# Nanobody substitutions against an IS3 family transposase

The target is an IS3 family transposase: NTDRPYQKLCTDISEFRYGNYDINHRVYLSPIMDLFSGEIISYNISSHPNMNCVMKPLKEVIQLLKDLPYRTTIHSDQGAQYQSHIWQKELKKNKIFQSMSRKGNCIDNSPMESFFHIMKAEIMDCNYDFKEDLISSMKIWIDYYNNHRIKTKLGGKSPVQYRKLSA

The starting nanobody, numbered sequentially along its chain: QVQLQESGGGLVQPGGSLRLSCAASGFTFSNHNMYWVRQAPEKGLEWVSTIINGGGFTYYKESVKGRFTVSRDNAKNTLYLQMNSLKPEDAAQYYCATGAFTGDKLEIKYRGQGTQVTVSS

Co-folded model of the target and the binder:
Amino acid sequence: NTDRPYQKLCTDISEFRYGNYDINHRVYLSPIMDLFSGEIISYNISSHPNMNCVMKPLKEVIQLLKDLPYRTTIHSDQGAQYQSHIWQKELKKNKIFQSMSRKGNCIDNSPMESFFHIMKAEIMDCNYDFKEDLISSMKIWIDYYNNHRIKTKLGGKSPVQYRKLSA
Amino acid sequence: QVQLQESGGGLVQPGGSLRLSCAASGFTFSNHNMYWVRQAPEKGLEWVSTIINGGGFTYYKESVKGRFTVSRDNAKNTLYLQMNSLKPEDAAQYYCATGAFTGDKLEIKYRGQGTQVTVSS
């Protein structure tokens, strides 16, 4: 539903568990996806699902959006982090439109939900004893997804390849 | 007690092939990402390849990409490295290892004694 990079982005947070799966054995992934190609253009992995977890990738994306001749929309669910004054002030300061899913409507986040589902299906088949191993697998998988995972809807191109051909 | 035991090294001509194996014990093999690293004379340890715990994804040093294939059999607690189109610069002691990347540096937790790969005409 977009014809060029950086027109519409989406974001969400997903929890990954390791070890004995208790409260102390969790990491959180906060990616920002460009809906043009499905490319993950920024992300953060943190043990703490606080505001910094989502603000770090947002600030990195803002640098990518400078000098665009049009305003970007960022879509999310109605999570508390995306309704916070800090998040909304940063979007307004940088002239980024905010869009949020209607409550209980999971179809609105389908591309990000599909990304998390595929990622988990491929890297969480076995457990991880250590946080650092899980984080390494997450980073390896995102690099693979962006640069090497071909998609039929992109004409057999990876997200990064598809973006570069459109430039 | 963690044990990693590499085998399958030897002498080959340039362009030849070798298959390295690493038998693991003393830990839950399927819960760990595994790495191949190598060390040539007068050089430090050099990362070669990564395979994640379930075996679904592999990652390679650019100079070996397309020539080497890492794999694992979690039922047999064994890690493998198929090395094709070997070059003189691939000659090294090869180790299988556990560890994790911190940034762009692999921090090794355990490794075996290694197996020697020699490439000569």

All structures here are computed, and the binding effects estimated from them have not been tested in the laboratory.

## Around target D133

We begin with N33L in the nanobody's CDR1, which is expected to hurt. Binder N33 rests against target D133 and hydrogen-bonds to its backbone and to target S137. A leucine side chain cannot make those bonds, a likely cause, although this design yields no reliable pose to inspect. The starting sequence remains the running best.

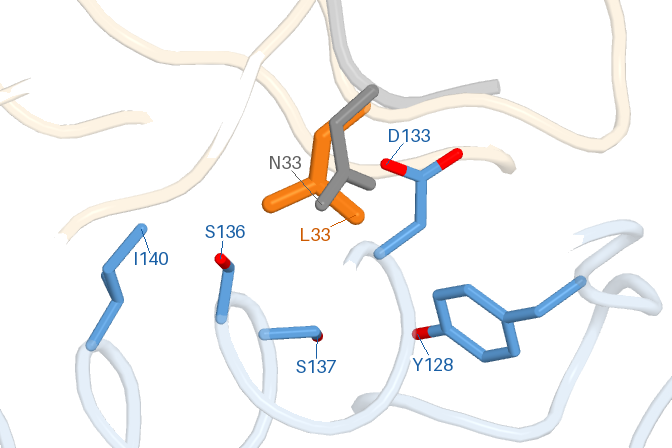
N33L, with the old side chain in gray, the new one in orange, and target Y128, D133, S136, S137 and I140 in blue. Here and below, any dashes link polar atoms that lie close in one sampled model; the discussion ignores those that don't recur across predictions.

K109R, in CDR3, is predicted to stabilize the complex greatly. The lysine only grazes target F130, whereas the arginine lies against that ring and forms a salt bridge with target D133. Binder N31 also gains a backbone-to-backbone hydrogen bond with target D129. The charge is unchanged, so the benefit probably comes from the reach and flat shape of arginine's guanidinium group. This design becomes the running best.

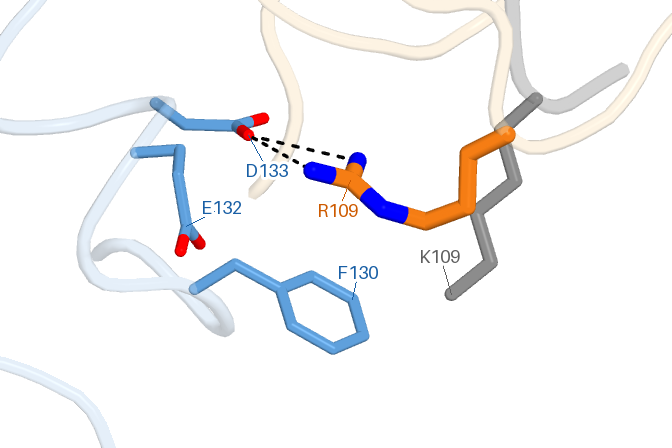
K109R beside target F130, E132 and D133.

At the same position, R109S is expected to hurt badly. Serine holds no steady contact with the target, and the backbone bond between binder N31 and target D129 disappears too. Binder H32 picks up a hydrogen bond to target D133, apparently a poor replacement for the salt bridge and ring contact. We keep R109.

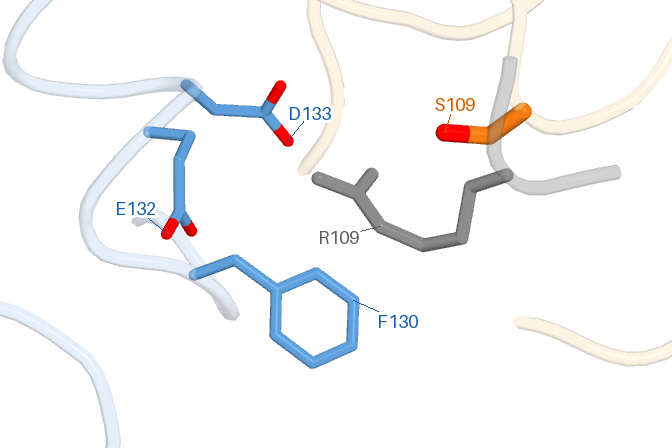
R109S beside target F130, E132 and D133.

## The CDR2 side of the interface

I52L is predicted to leave stability about the same. In the running best, the isoleucine brushes target S137 and I140. Leucine settles against S137 and binder A100 meets target D133, but binder N53 loses its hydrogen bond to target Y128. These changes may cancel, and I52 stays.

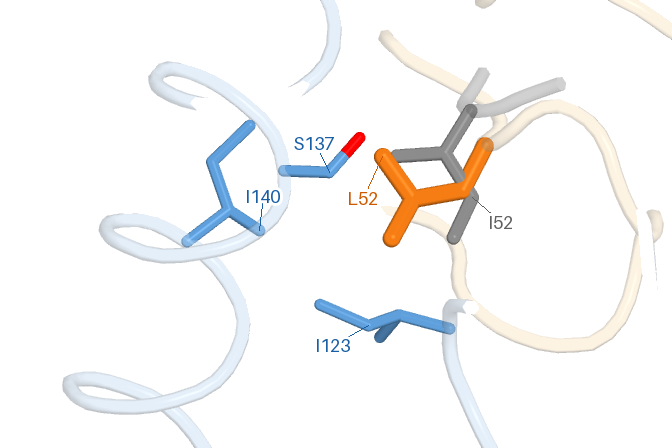
I52L with target I123, S137 and I140.

A little further along CDR2, G54N is expected to help. Glycine, having no side chain, makes only faint contact with target C126. Asparagine lies against target D125 and C126, and hydrogen-bonds to D125 and the backbone of target E122. Binder F57 also gains contact with target I123. The amide seems well matched to these polar groups, and we carry N54 forward in the running best.

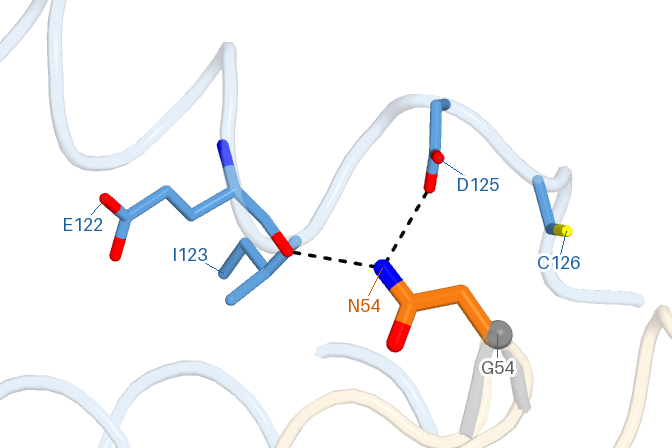
G54N with target E122, I123, D125 and C126.

Now take N54K, which is predicted to destabilize the complex severely. Lysine still touches target D125 and C126, and even forms a salt bridge with D125. But the bond to the target's E122 backbone is gone, as are binder N53's bond to target Y128 and binder F57's contact with target I123. Hydrogen-bond geometry appears to matter more here than complementary charge, so N54 stays.

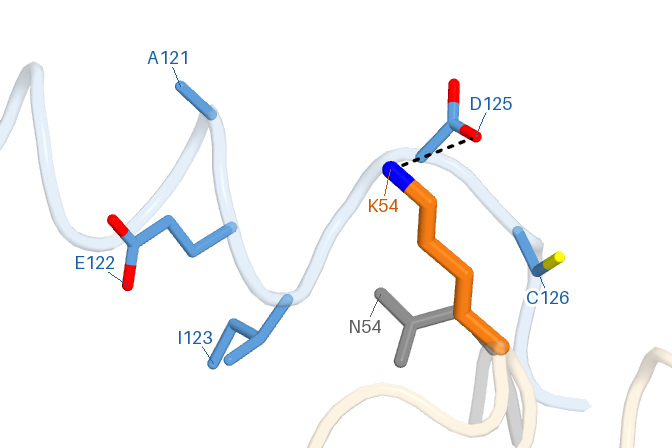
N54K with target A121, E122, I123, D125 and C126.

## Along the target helix around S136

Y35L, in CDR1, is predicted to stabilize the complex. The tyrosine hardly reaches target S136, and the leucine has no lasting target contact, so any benefit is presumably indirect. Binder N33, T50 and T102 gain contact with target D133, I140 and S136, respectively, while binder N31 loses touch with target Y128 and binder N54 with target C126. Perhaps the smaller side chain lets its neighbors settle against the helix. L35 joins the running best.

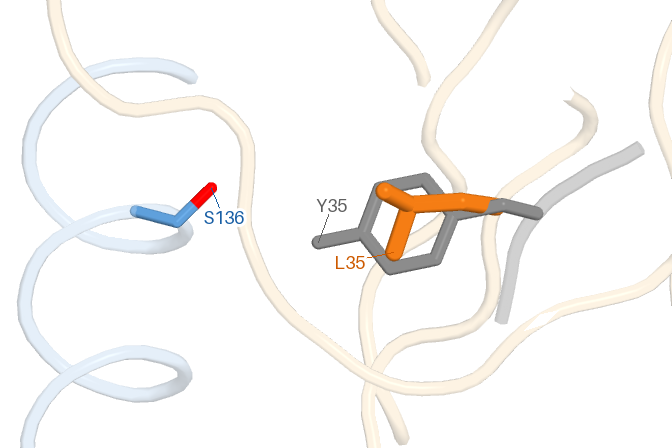
Y35L near target S136.

In CDR3, F101V is expected to make little difference. Both side chains only skim target S136, which suggests that the aromatic ring contributes little. Binder N54 regains contact with target C126, while binder T102 loses target S136. We retain F101.

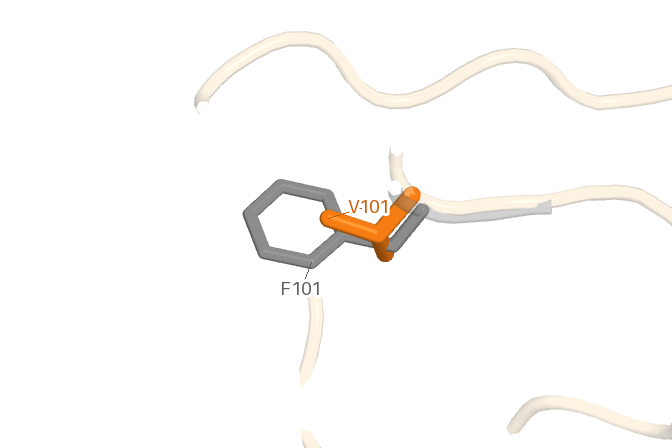
F101V, with no target residue close enough to be drawn.

The CDR3 substitution G99N is expected to hurt a great deal. Glycine sits just within reach of target D133, and asparagine finds no steady partner on the target. Binder A100 and T102 lose their contacts with target E132 and S136, respectively. Binder E107 moves away from the like-charged target E132, but that does not rescue the design. The loop may need glycine's small size or backbone freedom, and G99 stays.

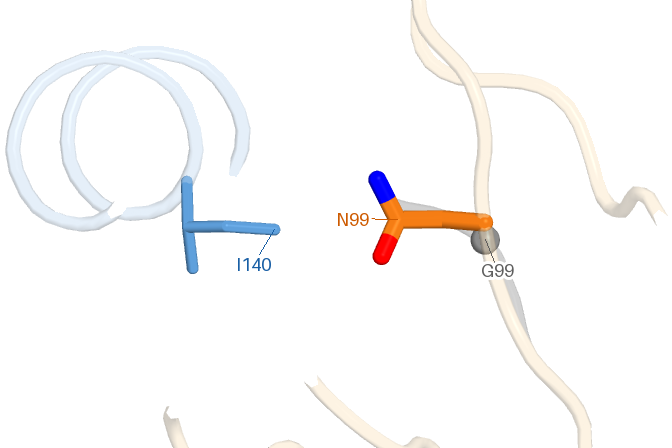
G99N near target I140, with the old binder laid onto the new pose.

Back in CDR1, N33F is predicted to destabilize the complex strongly. The hydrogen bonds to target D133 and S137 vanish, the pose shifts, and the phenylalanine lands against target I140. Binder Y59 and F101 find new contacts, but binder N31 and H32 lose contacts with the target loop at N127 and D129. Together with the leucine design, this suggests that position 33 needs a compact polar side chain. We keep N33.

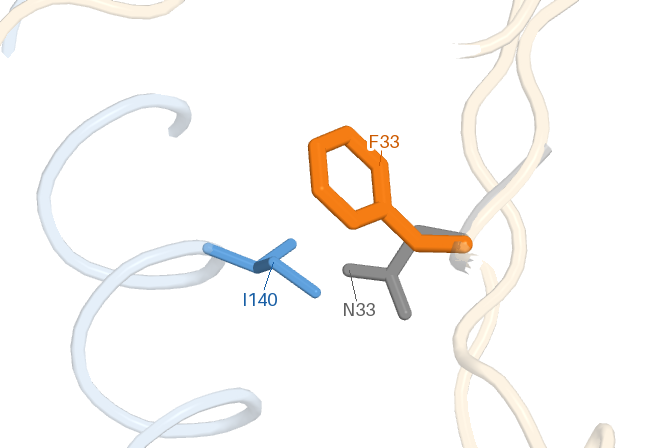
N33F near target I140, with the old binder superimposed on the new pose.

For T102S, in CDR3, the prediction is essentially no change. Removing the methyl group costs the contact with target S136. Meanwhile, binder N54 touches target C126 again, and binder E107 is no longer close to target E132. The trade looks even, and the running best stands.

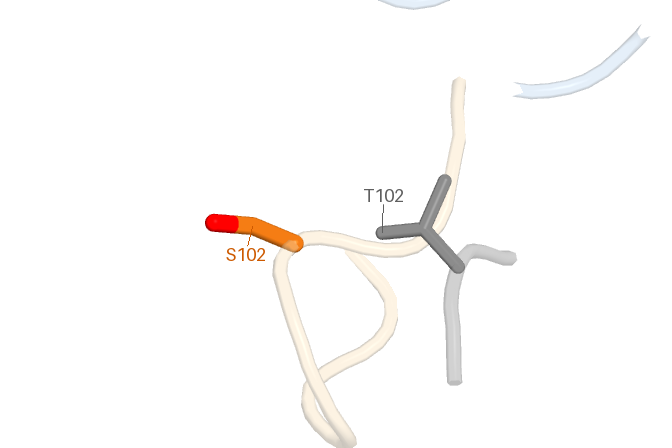
T102S, with the old binder laid onto the new pose and no target residue near enough to be drawn.

## The target loop from C126 to D129

N53L, in CDR2, is expected to hurt. The asparagine hydrogen-bonds to the backbone of target C126 and N127, and to target Y128. Leucine fits against C126 and Y128 but makes none of those bonds. Binder N31 and H32 also lose contacts with this loop, although binder F101 and T102 gain backbone hydrogen bonds to target S136 and K139. The loop's backbone probably needs a polar partner, so we retain N53.

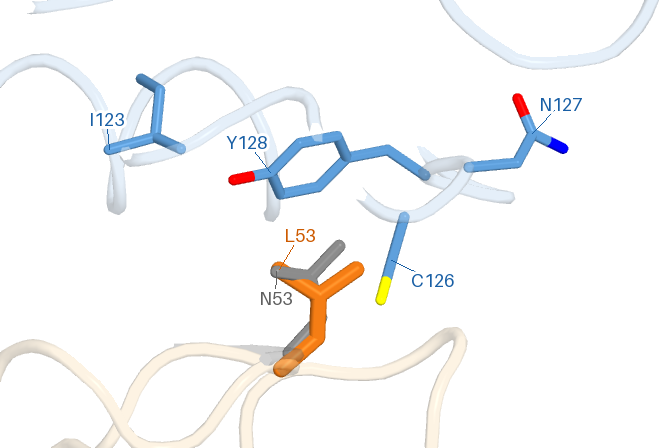
N53L with target I123, C126, N127 and Y128.

In CDR1, N31R is predicted neither to stabilize nor to destabilize the complex appreciably. Arginine preserves the contacts with target N127 and D129, including the backbone-to-backbone bond, and replaces the side-chain hydrogen bond to D129 with a salt bridge. The added charge seems to buy little, and N31 stays.

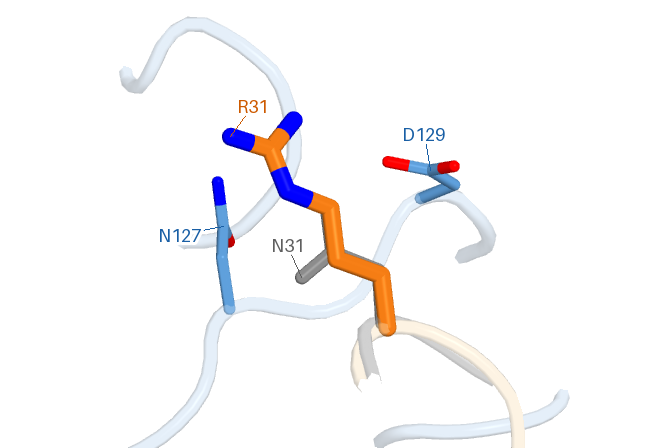
N31R beside target N127 and D129.

N31T is expected to have little effect as well. Threonine lies less snugly against target D129, but keeps the hydrogen bonding to it and the contact with target N127. Asparagine, arginine and threonine all preserve the backbone bond, which may explain the tolerance here. The running best is unchanged.

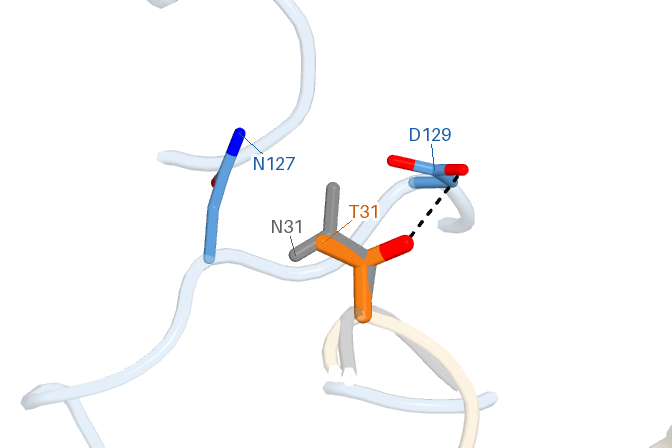
N31T beside target N127 and D129.

## Helix contacts at target I140 and E132

T50F, in CDR2, is predicted to destabilize the complex. Threonine and phenylalanine both rest against target I140, so that contact does not explain the result. Elsewhere, target S136 loses binder T102 and gains a backbone hydrogen bond from binder F101, while binder N54 reaches target C126 and binder E107 leaves target E132. The larger ring may crowd its neighbors, and we keep T50.

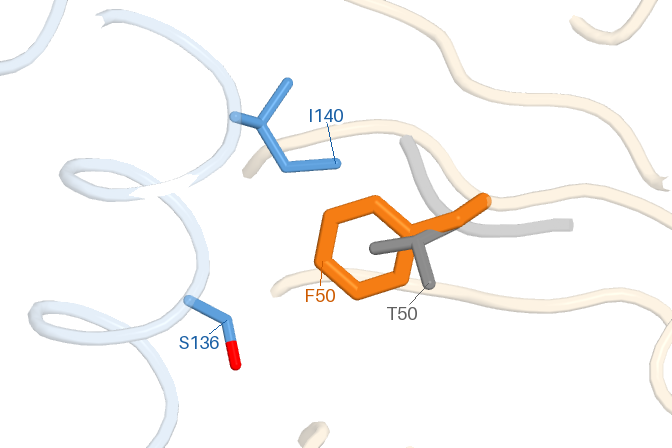
T50F with target S136 and I140.

The CDR3 substitution T102I is expected neither to help nor to hurt much. The side chain exchanges contact with target S136 for contact with target E132. As in the serine design, binder N54 regains target C126 and binder E107 moves clear of E132. Position 102 appears not to depend on a particular partner, and T102 stays.

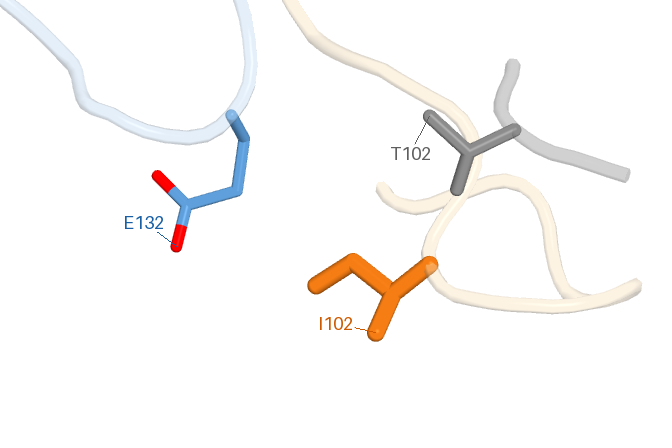
T102I near target E132, with the old binder overlaid on the new pose.

With Y59I, in CDR2, predicted stability is about the same. Isoleucine leans on target I140 just as tyrosine does, suggesting that nonpolar surface is enough, without the ring or hydroxyl. The running best keeps Y59.

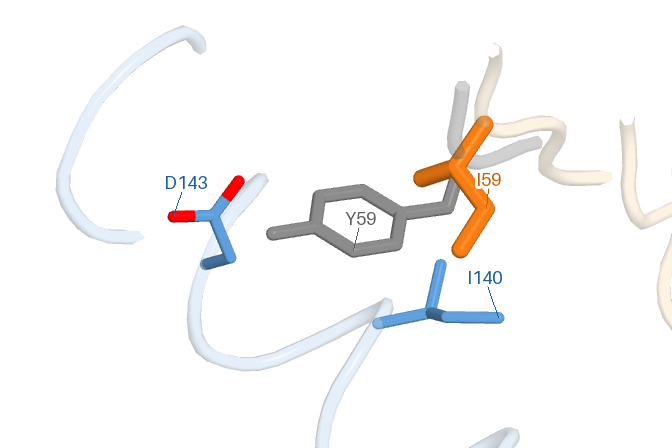
Y59I with target I140 and D143.

## The interface as a whole

The best design overall is Y35L+G54N+K109R, which is predicted to form a far more stable complex than the starting nanobody, with a confidently modeled interface.

Its sequence is: QVQLQESGGGLVQPGGSLRLSCAASGFTFSNHNMLWVRQAPEKGLEWVSTIINNGGFTYYKESVKGRFTVSRDNAKNTLYLQMNSLKPEDAAQYYCATGAFTGDKLEIRYRGQGTQVTVSS

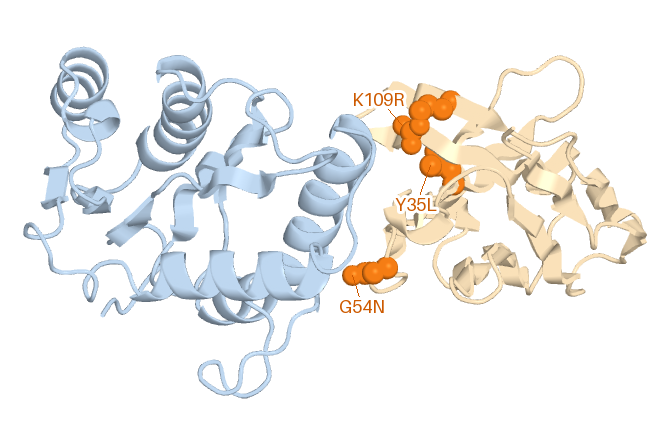
The whole final complex, with the target in pale blue, the binder in pale orange, and the side chains that differ from the start as orange spheres.

So what does this target want from a binder? The predictions favor compact hydrogen-bonding side chains that can reach its backbone: asparagine at binder position 33 for target D133, at 53 for target C126 and N127, and at 54 for target E122. They also favor arginine at 109, where it can both lie against target F130 and pair with target D133.

Around these, binder N31 and H32 hold target D129, while binder T50, I52, F57 and Y59 cover the nonpolar surface of target I123, I140, W141 and Y144. The models prefer leucine to tyrosine at binder position 35, and tolerate the substitutions tried at 31, 52, 59, 101 and 102.

The predictions argue against hydrophobic replacements at binder positions 33 and 53, extra bulk at 50 and 99, and a short side chain at 109. They also caution against choosing by charge alone: on this acidic surface, lysine falls well short of both asparagine at 54 and arginine at 109.